Researcher: The target is a 3'-5' exonuclease from Lampyridae, possibly a single domain of it: MEKMKLRSSGPLEPKKIKKEVVDVKTLPFLKYRGKVEYYNNSIDCAISCDKLLQLANKTSEDFVLGFDMEWPFSFQTGSGKTALIQIAPNLNTCYLYHVSTLTKIPVVLYELLSHSKVKIVGVNIKNDIHKLSRDFPGIDSLRIVNNCIDLRPMARSAEQALSSYSMEKLVNHFLNMQINKSKNVRNSKWDVVPLSKEQIEYAATDAYASLKLYLHLKDLQVDVKDEFIN

The starting binder is a nanobody: QVQLQESGGGLVQAGGSLRLSCAASGSIFDDNTMGWYRQAPGKQRELVAAIKRSGYKRYANSVKGRFTISRDNAANTVYLQMNSLKPEDTAVYYCNVRLFLSSFLSYDYWGQGTQVTVSS

Modelled complex:
């Protein structure tokens, strides 16, 4: 008999079991180890984006891209023009489009980001898209914003009691890893061509983390019986 | 690439219990789901239970409350504890590992199957 389990009234909030506090410094670093394709001119960027666009045209399901951007910052002039666009279409490949010298991004990149089957995922990603539209001509941010998936609402649905929903906290909580937040790399000169190895690793890791978090959070919600063919 | 070895099947009387195990070897990505499916003669293969690397579990309605899935991530091994077995649970039980690469691309690997027979 389970009489002790009966609650007379308002149950405790259905808050999940709080995770035990883990010293973040003991967690392994999330580090991208897959293929990086780094392009720093309009033609190479366009050819690469066209391959992704063709995949988007062929899929019957949402094609979700891990997304991030980098730009230089100076205290005298503030945020500079978007210098780098990172796209992770899968967990083994990351594209780095170093657009700092371009007066416009390739049309194919805009078509990819606004494609009806494409979603782009990140933290506070709509602000990145609005910045992209300010920095480059011919980008209608409204057409891209509907494709944005912000990780923060997804994460909040899975865990309501986090102290913050920064990329760092999400990686700590959901992936049990820590992310490199070195100010030296984060605040580096993203507009200088070519990128350093440290910049490439940092930037690729950010886009990878966005996709990995998305797949993890989606995995928490996926109904396994909706999986079909074996 | 990935090889699965099931064990623990057999013949049991209704109301009895069995515990299935499945060890996975080979190139297993961290982003995976392990699970158990079953197929009775003349029927389609159906999900029984799945467990994600995160620990999230999913059960078919017909086994909820009777079966428990668990996994040992270090050993890449998934377990299915089957209690209060009914003749309707008679089937070949298959271990599955699904590896996720992207939002629309995943790979499924299957074991050879293990027979579970529940006699009335």

How does it sit?

Modeller: Every structure and outcome here is a computed estimate, not a measurement. Numbering runs sequentially along each chain. In CDR3, L101 and S103 hydrogen-bond to the target's backbone, while F104 rests against target E61 and F63. From CDR1 and CDR2, D31, K52 and R58 form salt bridges with K212, D219 and D223, respectively, along a target helix.

Researcher: Binder D31 also touches target L91, and S102 touches target N90. What does D31N+S102P do?

Modeller: It ranks worse than the start, our baseline, and has no reliable pose. Losing the charge or stiffening CDR3 could be responsible.

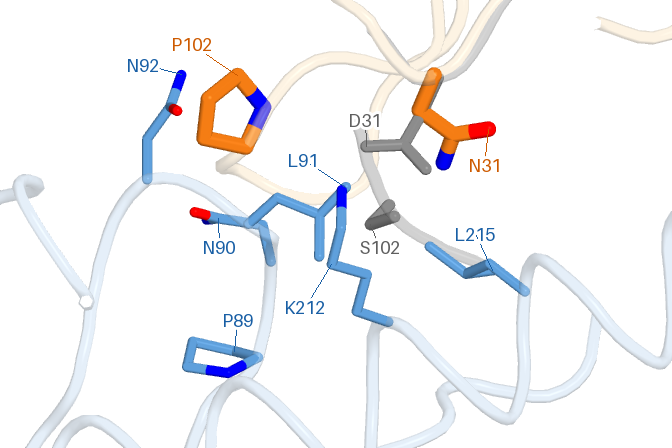
D31N+S102P overlaid on the earlier pose, with old side chains gray, new ones orange and target residues, including N90, L91 and K212, blue. Only one of the repeated predictions is pictured each time, with dashes for its possible hydrogen bonds; the text goes by what most predictions agree on, which may be fewer bonds.

Researcher: And D31T+K52E, replacing the partners of target K212 and D219?

Modeller: Predicted affinity is lower, and the placement is uncertain. Glutamate might repel target D219, though this step doesn't separate the substitutions.

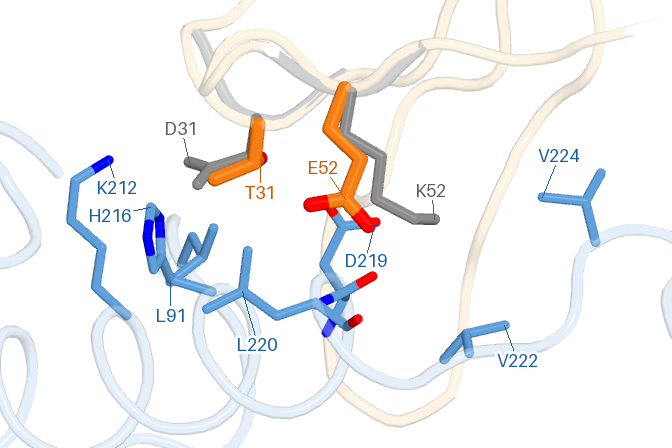
D31T+K52E overlaid on the earlier pose, near target K212 and D219.

Researcher: What about S102G alone, beside target N90?

Modeller: It ranks worse, with no dependable pose. Glycine may loosen the loop or give up a useful small contact.

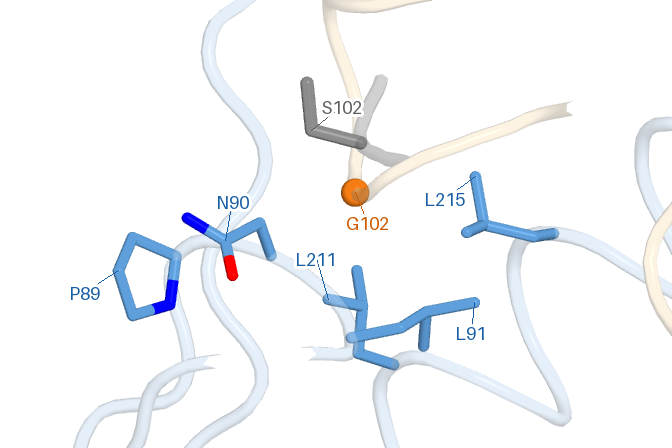
S102G overlaid on the earlier pose, near target P89, N90 and L91.

Researcher: F104L replaces the ring lying against target E61 and F63. How does it fare?

Modeller: It ranks far better and becomes the baseline. Leucine keeps both contacts and adds target T59, while the pose shifts and binder K52 reaches target L220. A smaller, branched side chain probably fits this spot more comfortably.

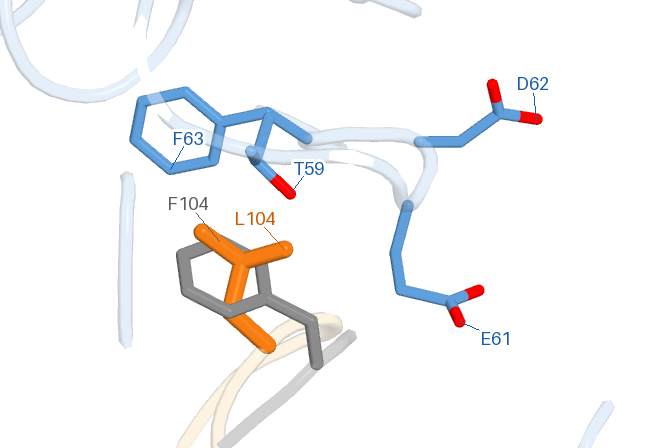
F104L with target T59, E61 and F63.

Researcher: Binder K52 now meets target H216, D219 and L220, F100 touches target D219, and S102 touches target N90. What about K52I+F100M+S102M?

Modeller: Predicted affinity is much lower, and no clear pose emerges. Isoleucine cannot make the salt bridge, but either methionine could also contribute.

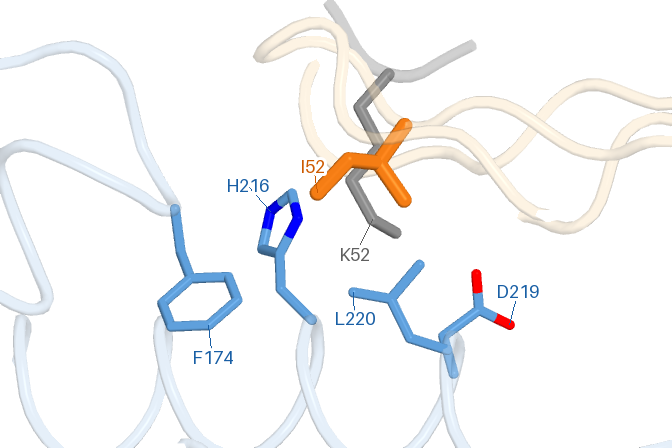
K52I with target H216, D219 and L220.

Researcher: What does D31H do, where aspartate touches target L91 and pairs with K212?

Modeller: It ranks worse. Histidine lies against target L215 in a shifted pose, and binder T33, K52 and Y56 lose contacts with target D219, L220 and F174, respectively. Those wider losses may explain the drop.

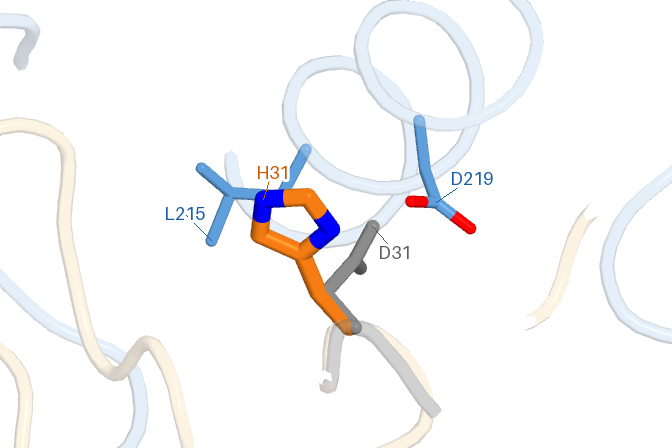
D31H near target L215 and D219, with the old binder overlaid on the new pose.

Researcher: Binder R98 forms salt bridges with target D219, D223 and D226. How does R98K compare?

Modeller: Predicted affinity is lower. Lysine finds no lasting partner, although the pose moves and binder S54 gains a hydrogen bond to target F174's backbone. Arginine's broader charged group seems to reach these acids better in this baseline.

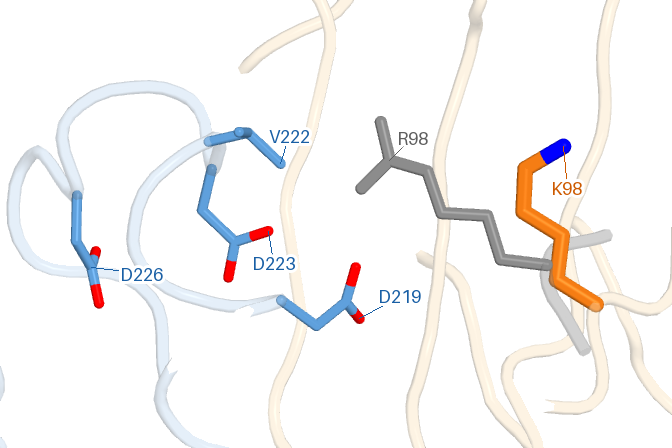
R98K with target D219, D223 and D226.

Researcher: In K52Y+R53D, the lysine contacts target H216, D219 and L220, while the arginine has no consistent partner. What happens?

Modeller: The pair ranks better and is carried forward. Tyrosine lies against all three residues and hydrogen-bonds to target D219, while D53 forms a salt bridge with target K212. As the pose adjusts, binder D31 gains a hydrogen bond to target Y208, T33 loses its bond to target D219, and L101 loses packing against target L91. Both new side chains plausibly suit the helix, but neither can be credited alone.

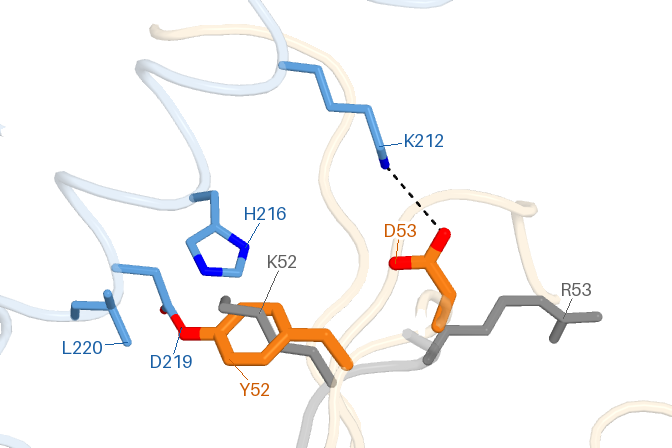
K52Y+R53D with target K212, H216, D219 and L220.

Researcher: What about S102R+L104F, where serine touches target N90 and leucine touches target T59, E61 and F63?

Modeller: It ranks far worse, without a trustworthy pose. Restoring phenylalanine presumably undoes the earlier gain, and arginine may crowd its neighbours.

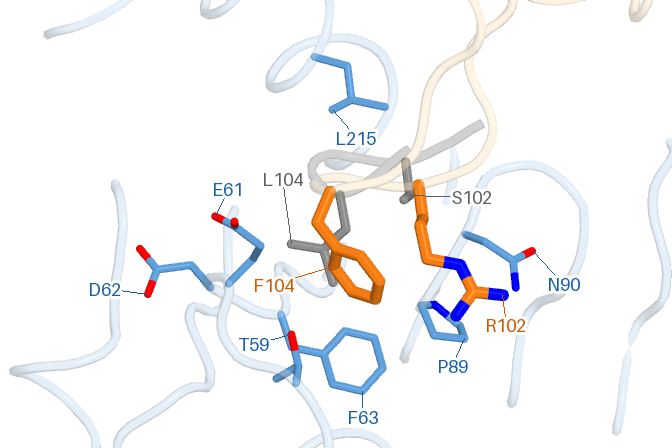
S102R+L104F with target T59, E61, F63 and N90.

Researcher: R98F+L104N replaces that same leucine and the arginine paired with target D219. What follows?

Modeller: Much lower predicted affinity. The binder sits differently, with F98 against target F73 and F75, and N104 hydrogen-bonding to target E70 and the backbone of W71. Removing a salt bridge and a hydrophobic contact together probably destabilizes the original arrangement.

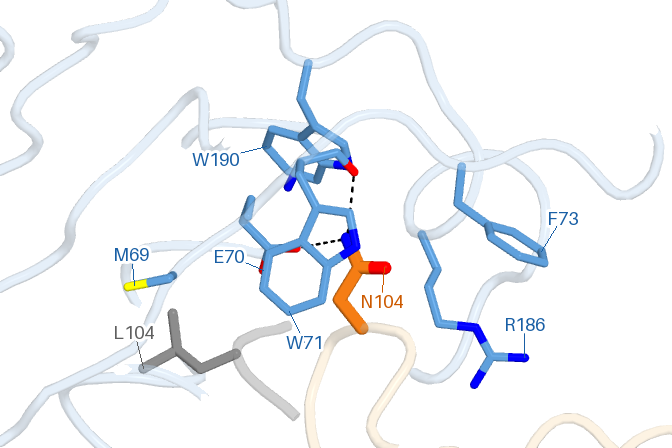
L104N near target E70 and W71, with the old binder overlaid on the new pose.

Researcher: And S102Q by itself, at the contact with target N90?

Modeller: It ranks far worse and cannot be placed reliably. Taken with glycine, this suggests the position needs a side chain, but a small one.

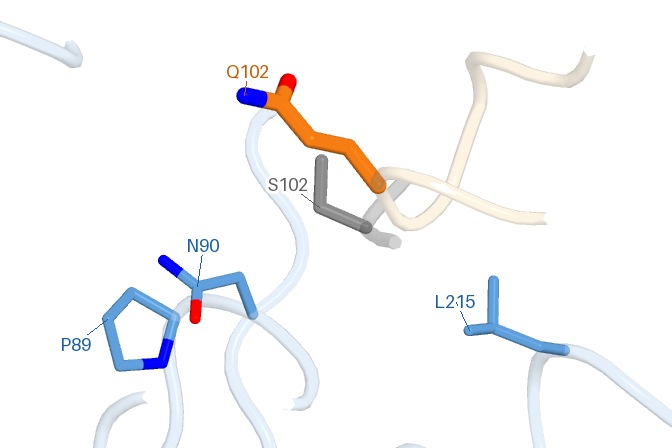
S102Q with target P89, N90 and L215.

Researcher: Binder Y52 lies on the target helix, L101 touches target N90 and N92 and bonds to L91's backbone, and binder D108 has no regular contact. What does Y52P+L101F+D108G do?

Modeller: Predicted affinity is far lower, with the pose unresolved. Proline removes tyrosine's ring and hydroxyl and might distort CDR2, though the other substitutions could matter too.

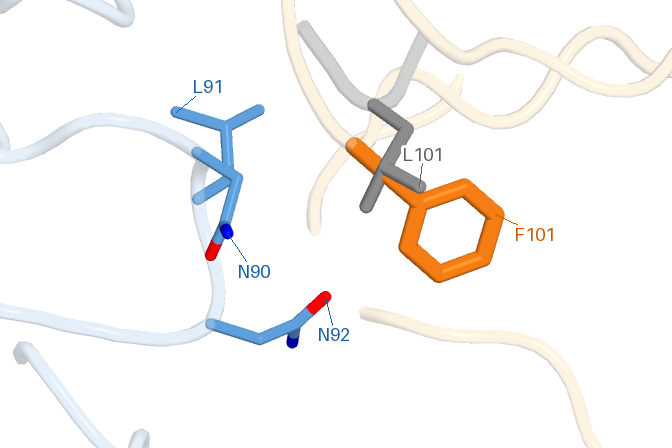
L101F with target N90, L91 and N92.

Researcher: Binder G55 only grazes target N176. What about G55L?

Modeller: It ranks much worse, and no convincing pose appears. So faint a contact doesn't explain that. Perhaps the loop needs glycine's backbone freedom, or lacks room for leucine.

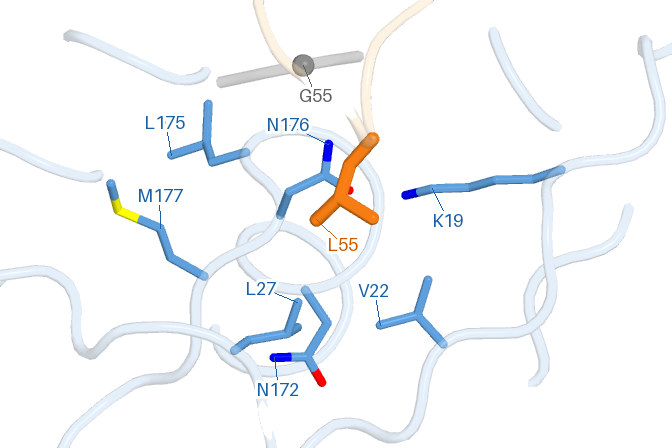
G55L overlaid on the earlier pose, near target L175 and N176.

Researcher: Binder D31 now touches target L91, hydrogen-bonds to Y208 and pairs with K212. How does D31H fare on this baseline?

Modeller: Predicted affinity is higher, making this the new baseline. In a shifted pose, histidine rests against target L91 and Y208 and hydrogen-bonds to K212. The same substitution ranks worse before K52Y+R53D, so context matters: binder D53 may now satisfy target K212's charge, freeing position 31 for a ring.

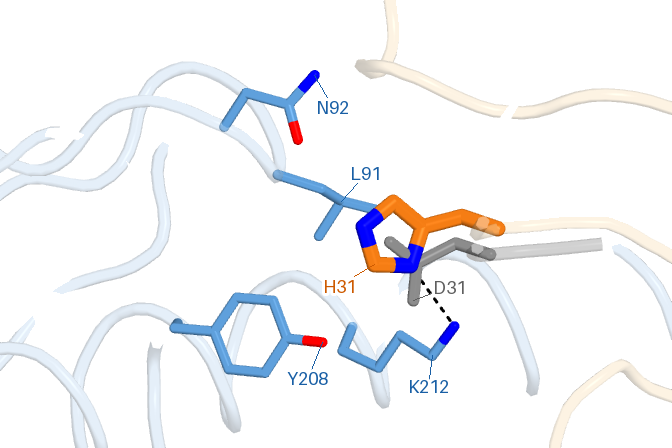
D31H with target L91, Y208 and K212.

Researcher: What about L101Y, where leucine touches target N90 and N92 and shares a backbone hydrogen bond with target L91?

Modeller: It ranks about the same, so leucine stays. The pose shifts, and tyrosine keeps those contacts while adding a hydrogen bond to target N90. The backbone bond may matter more than the side chain.

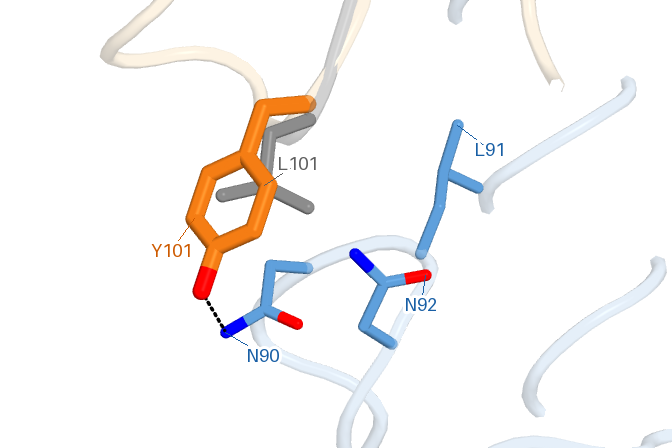
L101Y with target N90, L91 and N92.

Researcher: Binder F29 has no persistent target contact, T33 just brushes target D219, and R98 pairs with that aspartate. What does F29A+T33V+R98K do?

Modeller: It ranks better and becomes the baseline. Alanine makes no lasting contact, valine still skims target D219, and lysine keeps the salt bridge, unlike in the earlier R98K step. These contacts don't explain the gain or single out a substitution.

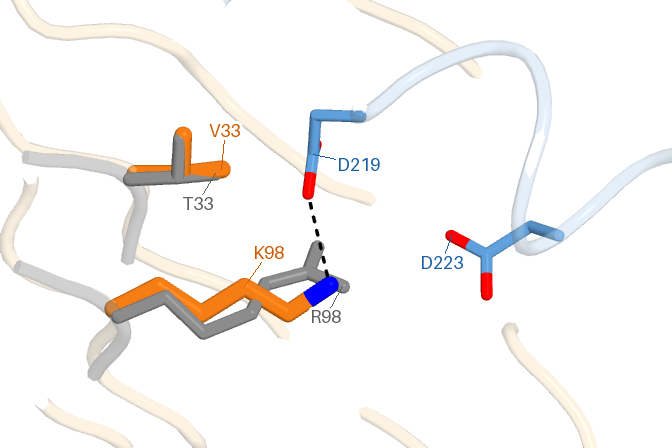
T33V+R98K with target D219 and D223.

Researcher: Binder H31 meets target L91, Y208 and K212, L101 bonds to target L91's backbone, and L104 touches target T59, E61 and F63. How about H31Y+L101A+L104R?

Modeller: Predicted affinity is much lower. Tyrosine gains hydrogen bonds to target H216 but loses the Y208 contact and the bond to K212. Alanine retains the backbone bond, and arginine touches only target F63. Poorer packing at binder position 104 is a plausible cause, though it isn't isolated.

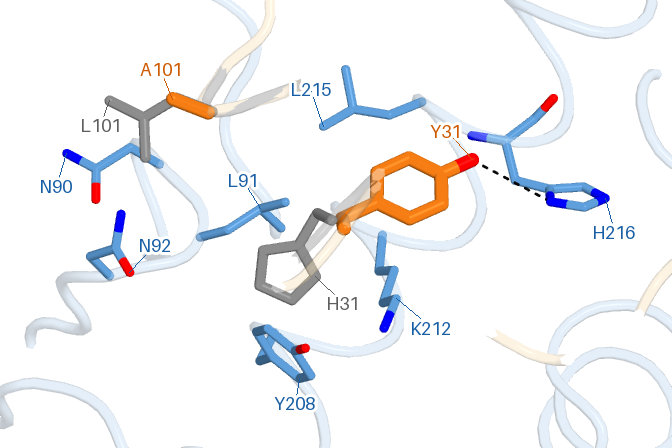
H31Y+L101A with target L91, Y208, K212 and H216.

Researcher: Which design ranks best overall?

Modeller: The one carrying F29A+D31H+T33V+K52Y+R53D+R98K+F104L, which ranks far better than the start and has a confidently predicted interface: QVQLQESGGGLVQAGGSLRLSCAASGSIADHNVMGWYRQAPGKQRELVAAIYDSGYKRYANSVKGRFTISRDNAANTVYLQMNSLKPEDTAVYYCNVKLFLSSLLSYDYWGQGTQVTVSS

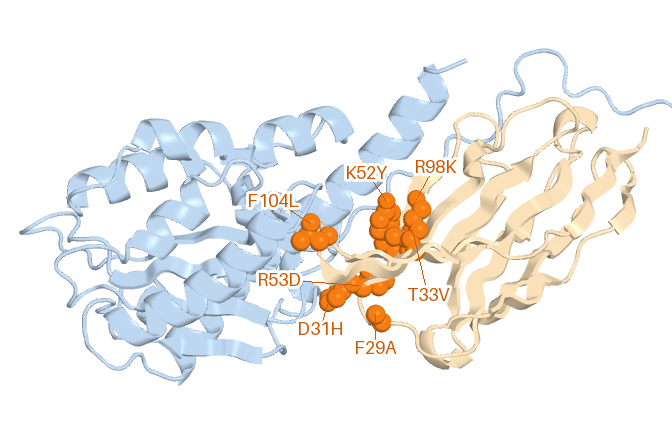
The final complex, with the target pale blue, the binder pale orange and side chains that differ from the start as orange spheres.

Researcher: So what does this target want from a binder?

Modeller: The predictions favor holding two regions. Along the target helix, K212 takes a hydrogen bond from binder H31 and a salt bridge from binder D53. The acidic stretch suits donors and positive charges: binder Y52 and K98 at target D219, and binder R58 and framework Y37 at target D223. The binder's Y52 and Y56 rings cover target H216 and L220.

In CDR3, they favor leucine at 104, the clearest single gain, a small serine at 102, and hydrogen bonds from 101 and 103 to the target's backbone. They disfavor phenylalanine at 104, glycine or glutamine at 102, and leucine in place of G55. Polar residues at 104 also look risky, though they appear only in combinations. Judge binder positions 31 and 98 in context, since the same substitutions appear in both worse and better designs.